# Nanobody design review: glucosidase 2 subunit beta-like

Target, glucosidase 2 subunit beta-like from Euteleostomi: MLFCTLTVLAAEETRDDYRLTEKHLYQIKEDIRKLEEELSMDFGPHHEFVFMHRECYEITNEYVYKICPFHKVTQKSKQGGMETLLGVWGSWAGSEENKYSMMKFEDGAPCWQGPYRSVQVKLLCGEQTAVMSSAEPSHCEYLFELQTPAACNQPAPALKHEEL

Starting nanobody, numbered sequentially along the chain: QVQLVESGGGLVQAGGSLKVSCAASGRALSELNTAWFRQAPGKEREFVSGISDSGYTFYADSVKGRFTISRDNTKNTVSLQMDSLKPEDTAVYYCAAVPPDESSTPDPDDMSYWGQGTQVTVSS

Predicted complex (target, then binder):
């Protein structure tokens, strides 16, 4: 008679690295999810906008505004202090003709008697990447104009002429 | 560190006009949401009018069209022009302010700074 005695079960129990493996698996799954998020970012059909990733562009007006494409937009007092979140990267929100003409950032800080803060960034063709203007055309809805060489070659939709 | 001081209250006949002002020190009102509240005897403090840090204005329904809020950034003051005053407008008027990222509503309990109030009395 075999006294399995749990020699097999003890081997399975000494393989109780299952719990460590489960923690490791969870971490791997989170790492994969994060990487898939980054890989799903739309930097343009030819990756024209990838150079903006992890870059920030500033304009000073009523506040110091900081626009970080694909990340967030913030403002702070010209005297310094804490930043107020105006929006987190949402999506490209341009026209049907050119979706890359506008960036949308949403879910900013709460707004007094208004919606949560949000931002639109209008992209314009220019020789250098720079923020050219800032405005708040509706309460807590901000509009910036950002010029960039990456916006110079956005063609009209190919509905007119497909190429090989 | 922020101090608010109201002025301009007084006695006025119904249908008349009055302007109350709120002077701030310690911080620019252009970096705060500022509101006027009022409290009549035996009543809760109620919102009257507000102006956001960026200059958007808000009014309670009971005062729309009669009251106008404005801000002078040079003097660091917020003013409330009250026209077509009614006896129901009789109250102590309070200036209050809050940083723009701390509240989504002009609730008295959410205000960070308060003035001492100024009496407005509208006689029949």
């Amino acid at each position: 008679m075999l006294f399995c005695t749990l020699t097999v079960l003890a081997a399975e129990e000494t393989r109780d690295d299952y719990r460590l493996t489960e923690k490791h698996l969870y971490q791997i799954k989170e790492d994969i999810r994060k990487l898939e998020e980054e890989l799903s970012m739309d930097f343009g059909p030819h990756h024209e906008f990838v150079f903006m990733h992890r870059e920030c562009y500033e304009i000073t007006n009523e506040y110091v505004y900081k626009i970080c494409p694909f990340h967030k937009v913030t403002q702070k007092s010209k005297q310094g202090g804490m930043e107020t979140l105006l929006g987190v990267w949402g999506s490209w929100a341009g026209s049907e003709e050119n979706k890359y003409s506008m960036m949308k950032f949403e879910d900013g800080a709460p707004c007094w008697q208004g919606p949560y803060r949000s931002v639109q960034v209008k992209l314009l063709c220019g020789e250098q990447t720079a923020v050219m203007s800032s405005a708040e055309p509706s309460h807590c809805e901000y509009l910036f104009e950002l010029q960039t060489p990456a916006a110079c070659n956005q063609p009209a939709p190919a509905l007119k002429h497909e190429e090989l | 560190q922020v101090q608010l001081v109201e002025s301009g209250g007084g006695l006025v006949q119904a249908g008349g006009s009055l302007k109350v002002s709120c002077a701030a020190s310690g911080r620019a009102l252009s970096e705060l949401n500022t509101a006027w509240f009022r409290q009549a005897p035996g009543k809760e403090r109620e919102f009257v009018s507000g102006i956001s840090d960026s200059g958007y204005t808000f009014y309670a329904d009971s005062v729309k069209g009669r009251f106008t809020i404005s801000r002078d950034n040079t003097k660091n003051t917020v003013s409330l022009q009250m026209d077509s005053l009614k006896p129901e407008d009789t109250a102590v008027y309070y200036c209050a302010a809050v940083p723009p990222d701390e509240s989504s509503t002009p609730d008295p309990d959410d205000m960070s700074y308060w003035g001492q109030g100024t009496q407005v009395t509208v006689s029949s």

All structures and binding effects here are computed, with no experimental measurement behind them.

## 1. Y56Q/S104D/P106K

In the binder's CDR2, Y56 hydrogen-bonds to the backbone of target E136 and P137 and rests on S138 and H139. In CDR3, S104 pairs backbones with target Q113, and P106 lies against target W112 and Q113. Set against the starting design, this variant is predicted to bind far worse. No reliable complex emerges, possibly because both loops lose a packing ring at once.

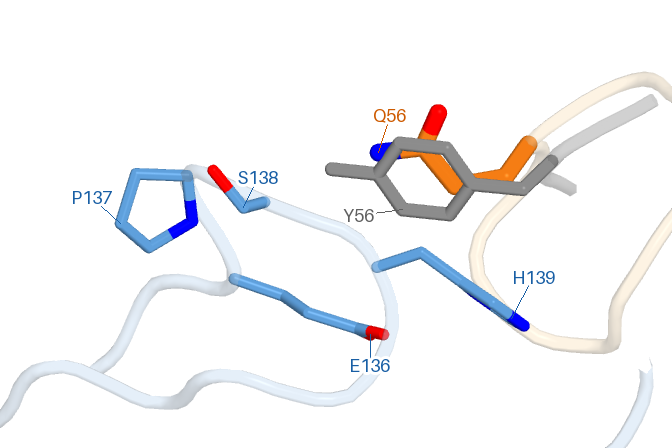
Y56Q beside target E136, P137, S138 and H139, with the old side chain gray, the new one orange and target residues blue. These views use one predicted model apiece and draw its polar contacts as dashes; the text follows the consensus of the predictions, so the two can differ.

## 2. A35F/S52A/Y56R

Binder A35 sits against target W112, S52 grazes target W112 and H139, and Y56 lies along target E136 to H139. With these substitutions, the modelled complex weakens sharply and has no dependable geometry. Phenylalanine may crowd W112, or arginine may substitute poorly for the tyrosine ring.

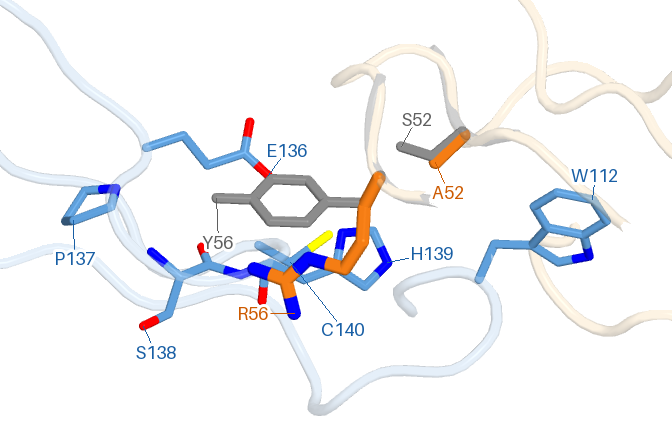
Y56R and S52A, overlaid on the earlier pose, near target W112, E136 and H139.

## 3. F58V

Binder F58, in CDR2, contacts target W112, Q113 and H139. F58V is expected to impair binding severely. This substitution alone leaves the nanobody without a convincing placement. Valine keeps the hydrophobic character but is probably too short to fill the space beside these residues.

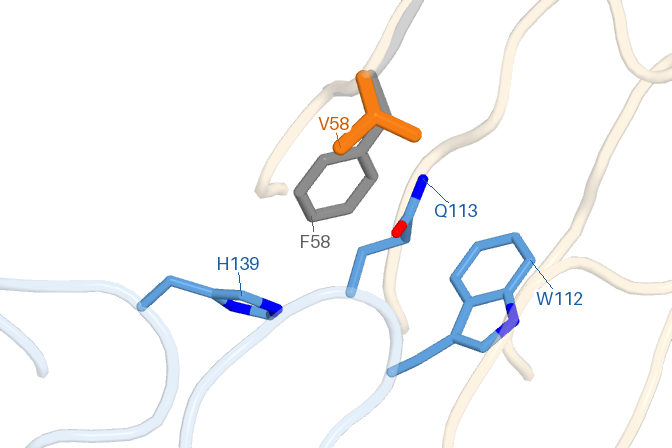
F58V, overlaid on the earlier pose, with target W112, Q113 and H139.

## 4. S30Q/N33H/M111V

The backbone of binder S30 hydrogen-bonds to target Y63, while binder N33 and M111 both lean on target W112. For this variant, predicted binding deteriorates greatly. Its contacts cannot be assigned, but a bulkier histidine and a shorter, branched valine could each spoil the fit around the tryptophan.

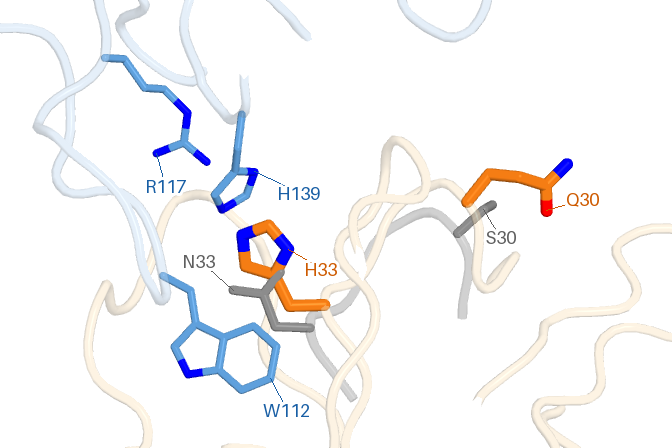
N33H and S30Q, shown with target W112, R117 and H139.

## 5. D53Y/F58L/D101E

Binder D53 hydrogen-bonds to target Y63, F58 meets target W112, Q113 and H139, and D101 rests on target T84. The prediction is a large regression from the starting design. No trustworthy arrangement is found. Losing the small hydrogen-bond acceptor at position 53 is one plausible cause, though it is not isolated.

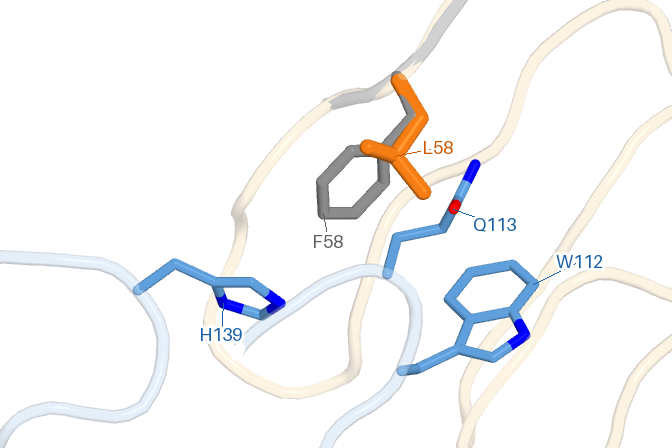
F58L, overlaid on the earlier pose, beside target W112, Q113 and H139.

## 6. I51N/Y56R/F58Y

Within CDR2, I51 only brushes target W112, while Y56 and F58 both contact target H139 and nearby residues. Compared with the starting design, still the best design so far, this variant has much poorer computed binding. Its placement is uncertain. Position 51 usually faces a nanobody's core, so asparagine may unsettle the loop, adding to the loss of the Y56 ring.

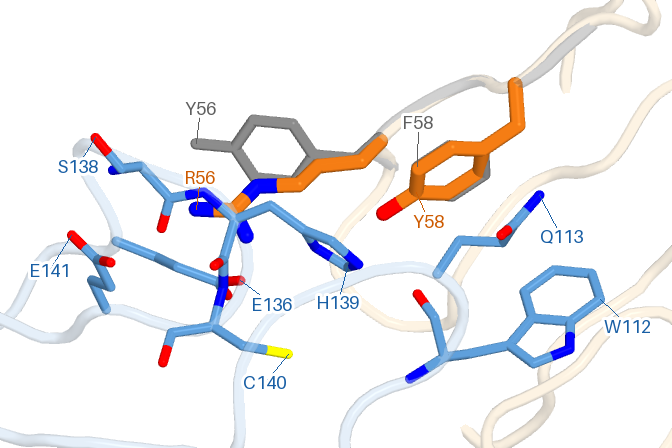
Y56R and F58Y, overlaid on the earlier pose, near target W112, Q113, E136 and H139.

## 7. S54K/E102R/T105S

Binder S54 hydrogen-bonds to target E136, E102 has no lasting target contact, and the T105 backbone bonds to target W112. Owing to these substitutions, the modelled complex strengthens, and all are carried forward.

Binder K54 forms salt bridges with target E62 and E136, hydrogen-bonds to Y65 and lies against Y63. Binder R102 stays clear of the target, and S105 keeps the backbone bond. Elsewhere, binder D101 gains a hydrogen bond to target T84, while F58 loses its packing against target W112. Lysine's reach and charge suit this acidic patch and probably explain the gain, although S54K is not tested alone.

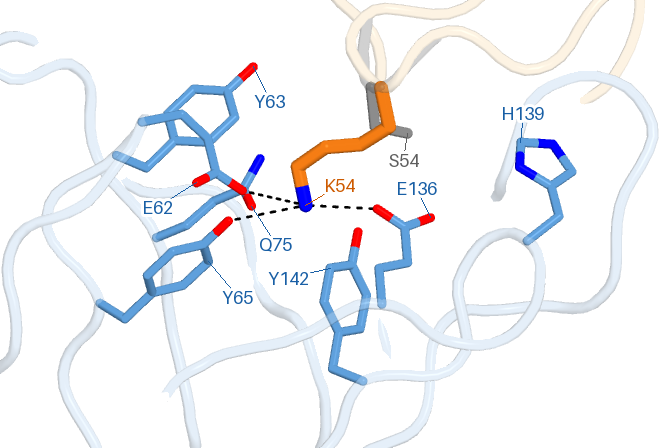
S54K among target E62, Y63, Y65 and E136.

## 8. E31D/D53L/S104V

Binder E31 lies against target Y63 and S77 and hydrogen-bonds to the latter. Binder D53 bonds to target Y63, and S104 pairs backbones with target Q113. These substitutions are predicted to impair binding heavily, leaving no credible complex. Aspartate may fall short of S77, and leucine cannot supply a side-chain hydrogen bond to Y63.

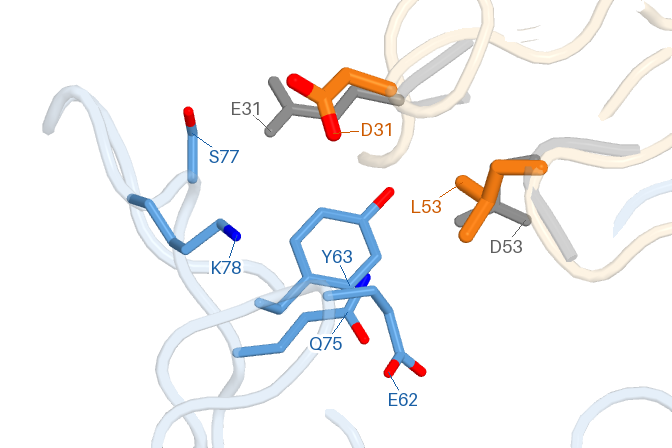
E31D and D53L, overlaid on the earlier pose, near target Y63, Q75 and S77.

## 9. F58I/S104T/S105R

Binder F58 now contacts target Q113 and H139, while the backbones of binder S104 and S105 bond to target Q113 and W112, respectively. For this variant, predicted binding improves, making it the best design so far.

Binder I58 settles against target W112 and Q113. T104 keeps the backbone pairing and adds contact with target Y116, plausibly through its extra methyl group, while R105 only skims W112. Some contacts lapse, including binder A35 with target W112 and the bond from binder Y56 to the target H139 backbone. Isoleucine may reach where valine could not, but the accompanying substitutions could also be compensating for it.

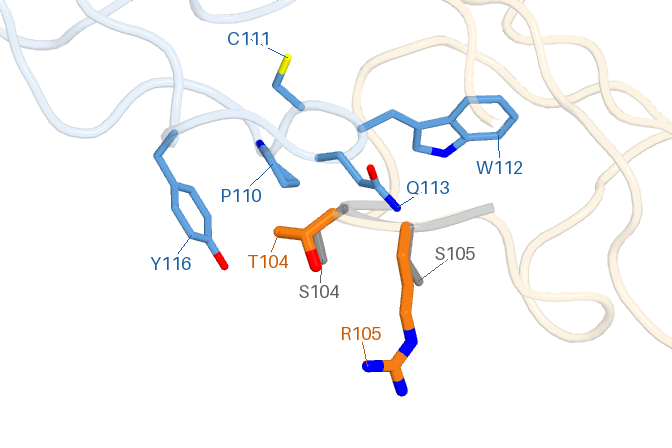
S104T and S105R beside target P110, W112, Q113 and Y116.

## 10. D101Y/S103N/P106N

In CDR3, D101 touches and hydrogen-bonds to target T84, S103 hydrogen-bonds to target W112, and P106 rests on that same tryptophan. The computed result is a steep regression from the best design so far. No settled binding mode appears. Larger side chains and the loss of proline's rigidity may distort the loop around W112.

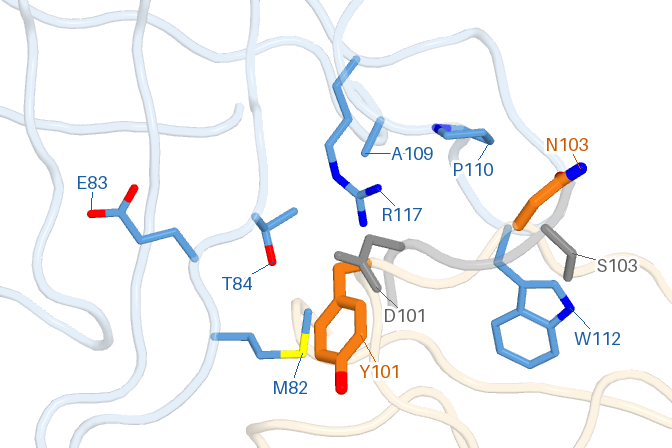
D101Y and S103N with target T84, P110, W112 and R117.

## 11. T34D/I51Y/Y56V

Binder T34 and I51 make only glancing contact with target W112, and Y56 lies against target H139. Next to the best design so far, this variant is predicted to be far inferior. It cannot be placed reliably. Charge and bulk at positions that normally face inward may disturb the fold, and valine probably covers H139 poorly.

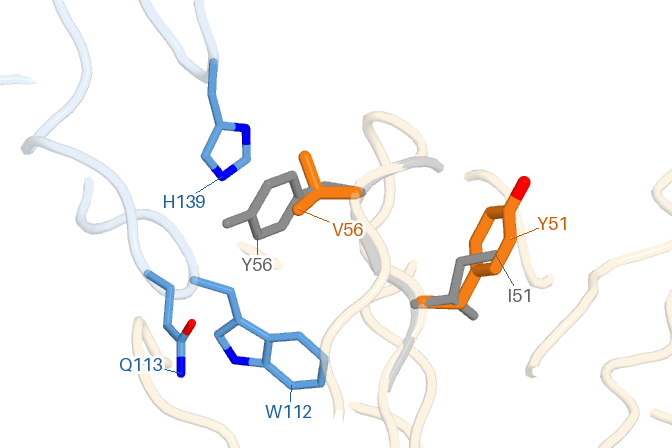
Y56V and I51Y, overlaid on the earlier pose, near target W112, Q113 and H139.

## 12. P100I

Binder P100, in CDR3, hydrogen-bonds through its backbone to target R117. With P100I, the predicted complex strengthens, and the substitution is kept. I100 retains that bond and adds packing against target T84, while binder V98 comes into contact with target W112. The benefit may come from added hydrophobic surface, from a backbone freed of the proline ring, or both.

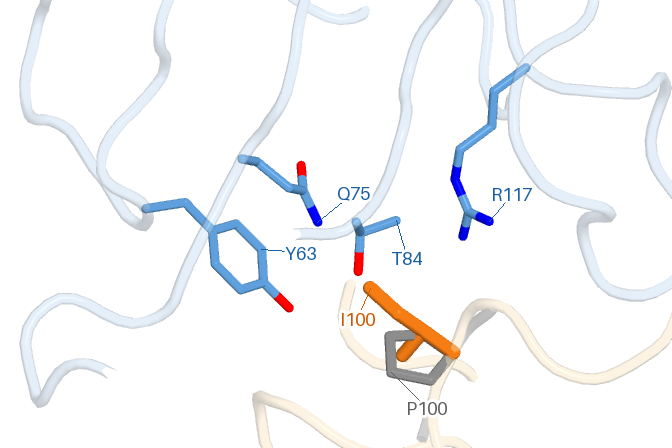
P100I with target Y63, Q75, T84 and R117.

## 13. P99D/R102V/R105S

Binder P99 has no persistent target contact, R102 grazes target P110, and R105 grazes target W112. Together the substitutions are expected to improve binding, and they are carried forward. The new residues engage the target no more than the old ones, so the contacts do not explain the gain. A change in the charge or preferred shape of CDR3 is possible.

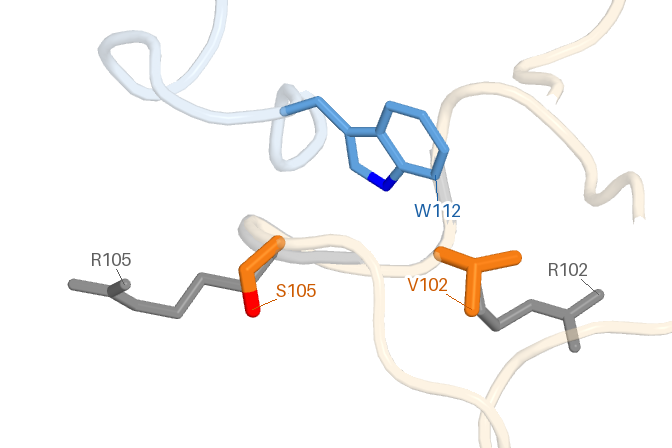
R105S and R102V, shown with target W112.

## 14. D101R

Binder D101 rests against target T84. For the D101R variant, predicted binding deteriorates sharply.

R101 spreads across target M82, T84 and A109, and binder S30 and D53 gain hydrogen bonds. However, binder E31 loses its packing with target Y63 and its bond to S77, and binder K54 loses its packing with target E62. The long, positive side chain may shift the nanobody, trading valuable contacts for less useful ones.

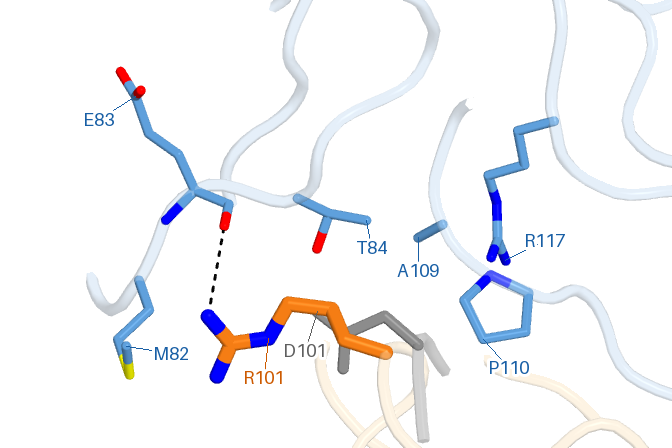
D101R near target M82, T84, A109 and R117.

## 15. N33R

Binder N33, in CDR1, sits against target W112. N33R registers as a major predicted regression from the best design so far. No well-defined complex results. Arginine is probably too large for this spot, a reading consistent with the earlier variant containing N33H.

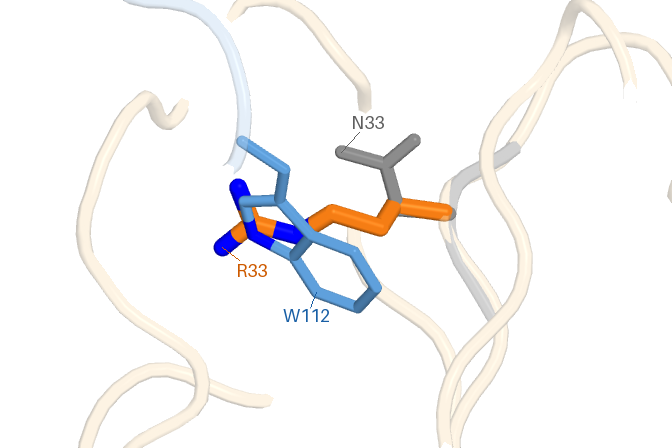
N33R, overlaid on the earlier pose, beside target W112.

## 16. K54P/I100P/S103G

Binder K54 bridges target E62 and E136, the I100 backbone bonds to target R117, and S103 bonds to target W112. Weighed against the best design so far, this variant has far weaker modelled binding. Its position on the target is unresolved. Proline cannot make lysine's salt bridges, I100P reverses an earlier gain, and glycine may loosen CDR3, so each could contribute.

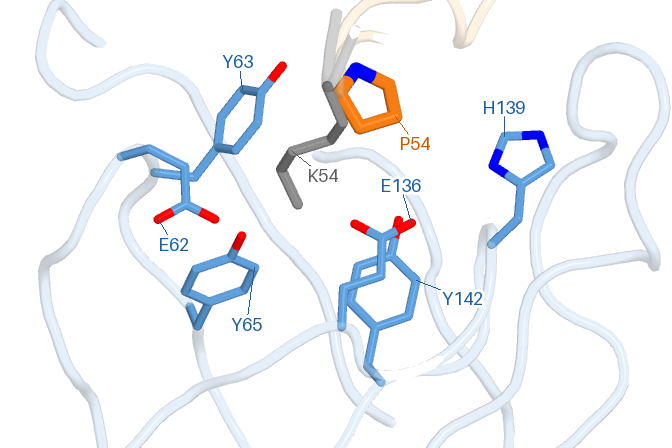
K54P, overlaid on the earlier pose, among target E62, Y63, Y65 and E136.

## 17. E31K

Binder E31 contacts target Y63 and S77, with a hydrogen bond to S77. Owing to E31K, the computed complex weakens greatly. K31 still meets target Y63 and bonds to the backbone of target E62, but it gives up S77. That loss, perhaps with repulsion from nearby target K78, is the likely cost.

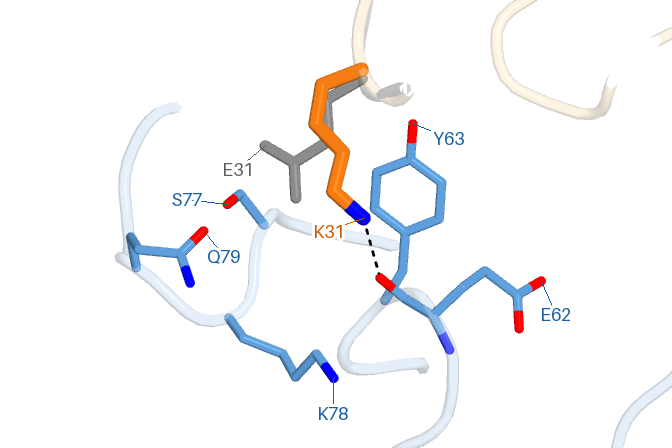
E31K with target E62, Y63, S77 and K78.

## The resulting design and what the target favors

The best design overall is variant 13, which is predicted to bind far better than the starting nanobody. It carries S54K/F58I/P99D/P100I/E102V/S104T/T105S.

Its sequence: QVQLVESGGGLVQAGGSLKVSCAASGRALSELNTAWFRQAPGKEREFVSGISDKGYTIYADSVKGRFTISRDNTKNTVSLQMDSLKPEDTAVYYCAAVDIDVSTSPDPDDMSYWGQGTQVTVSS

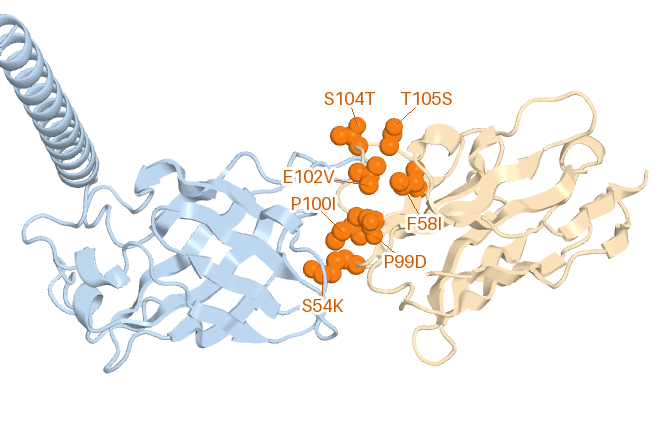
The whole final complex, with the target pale blue, the binder pale orange and side chains that differ from the start as orange spheres.

The predictions favor a close fit around target W112, supplied by binder N33, I58, P106 and M111, with a hydrogen bond from S103. Position 33 appears to need a compact side chain, and position 58 a hydrophobic one larger than valine. In CDR3, the models prefer isoleucine to proline at 100, where the backbone bonds to target R117. They also accommodate threonine at 104, pairing with target Q113 and touching P110 and Y116.

On the polar side, the favored design places binder K54 between target E62 and E136, E31 against target S77, D53 against target Y63, and D101 against target T84. Binder Y56 seems worth keeping beside target H139, although it is only ever replaced alongside other residues.

The clearest predicted liabilities are lysine at binder position 31, arginine at 33 or 101, and valine at 58, each costly on its own. Combined substitutions give weaker grounds for leaving T34, I51 and P106 untouched.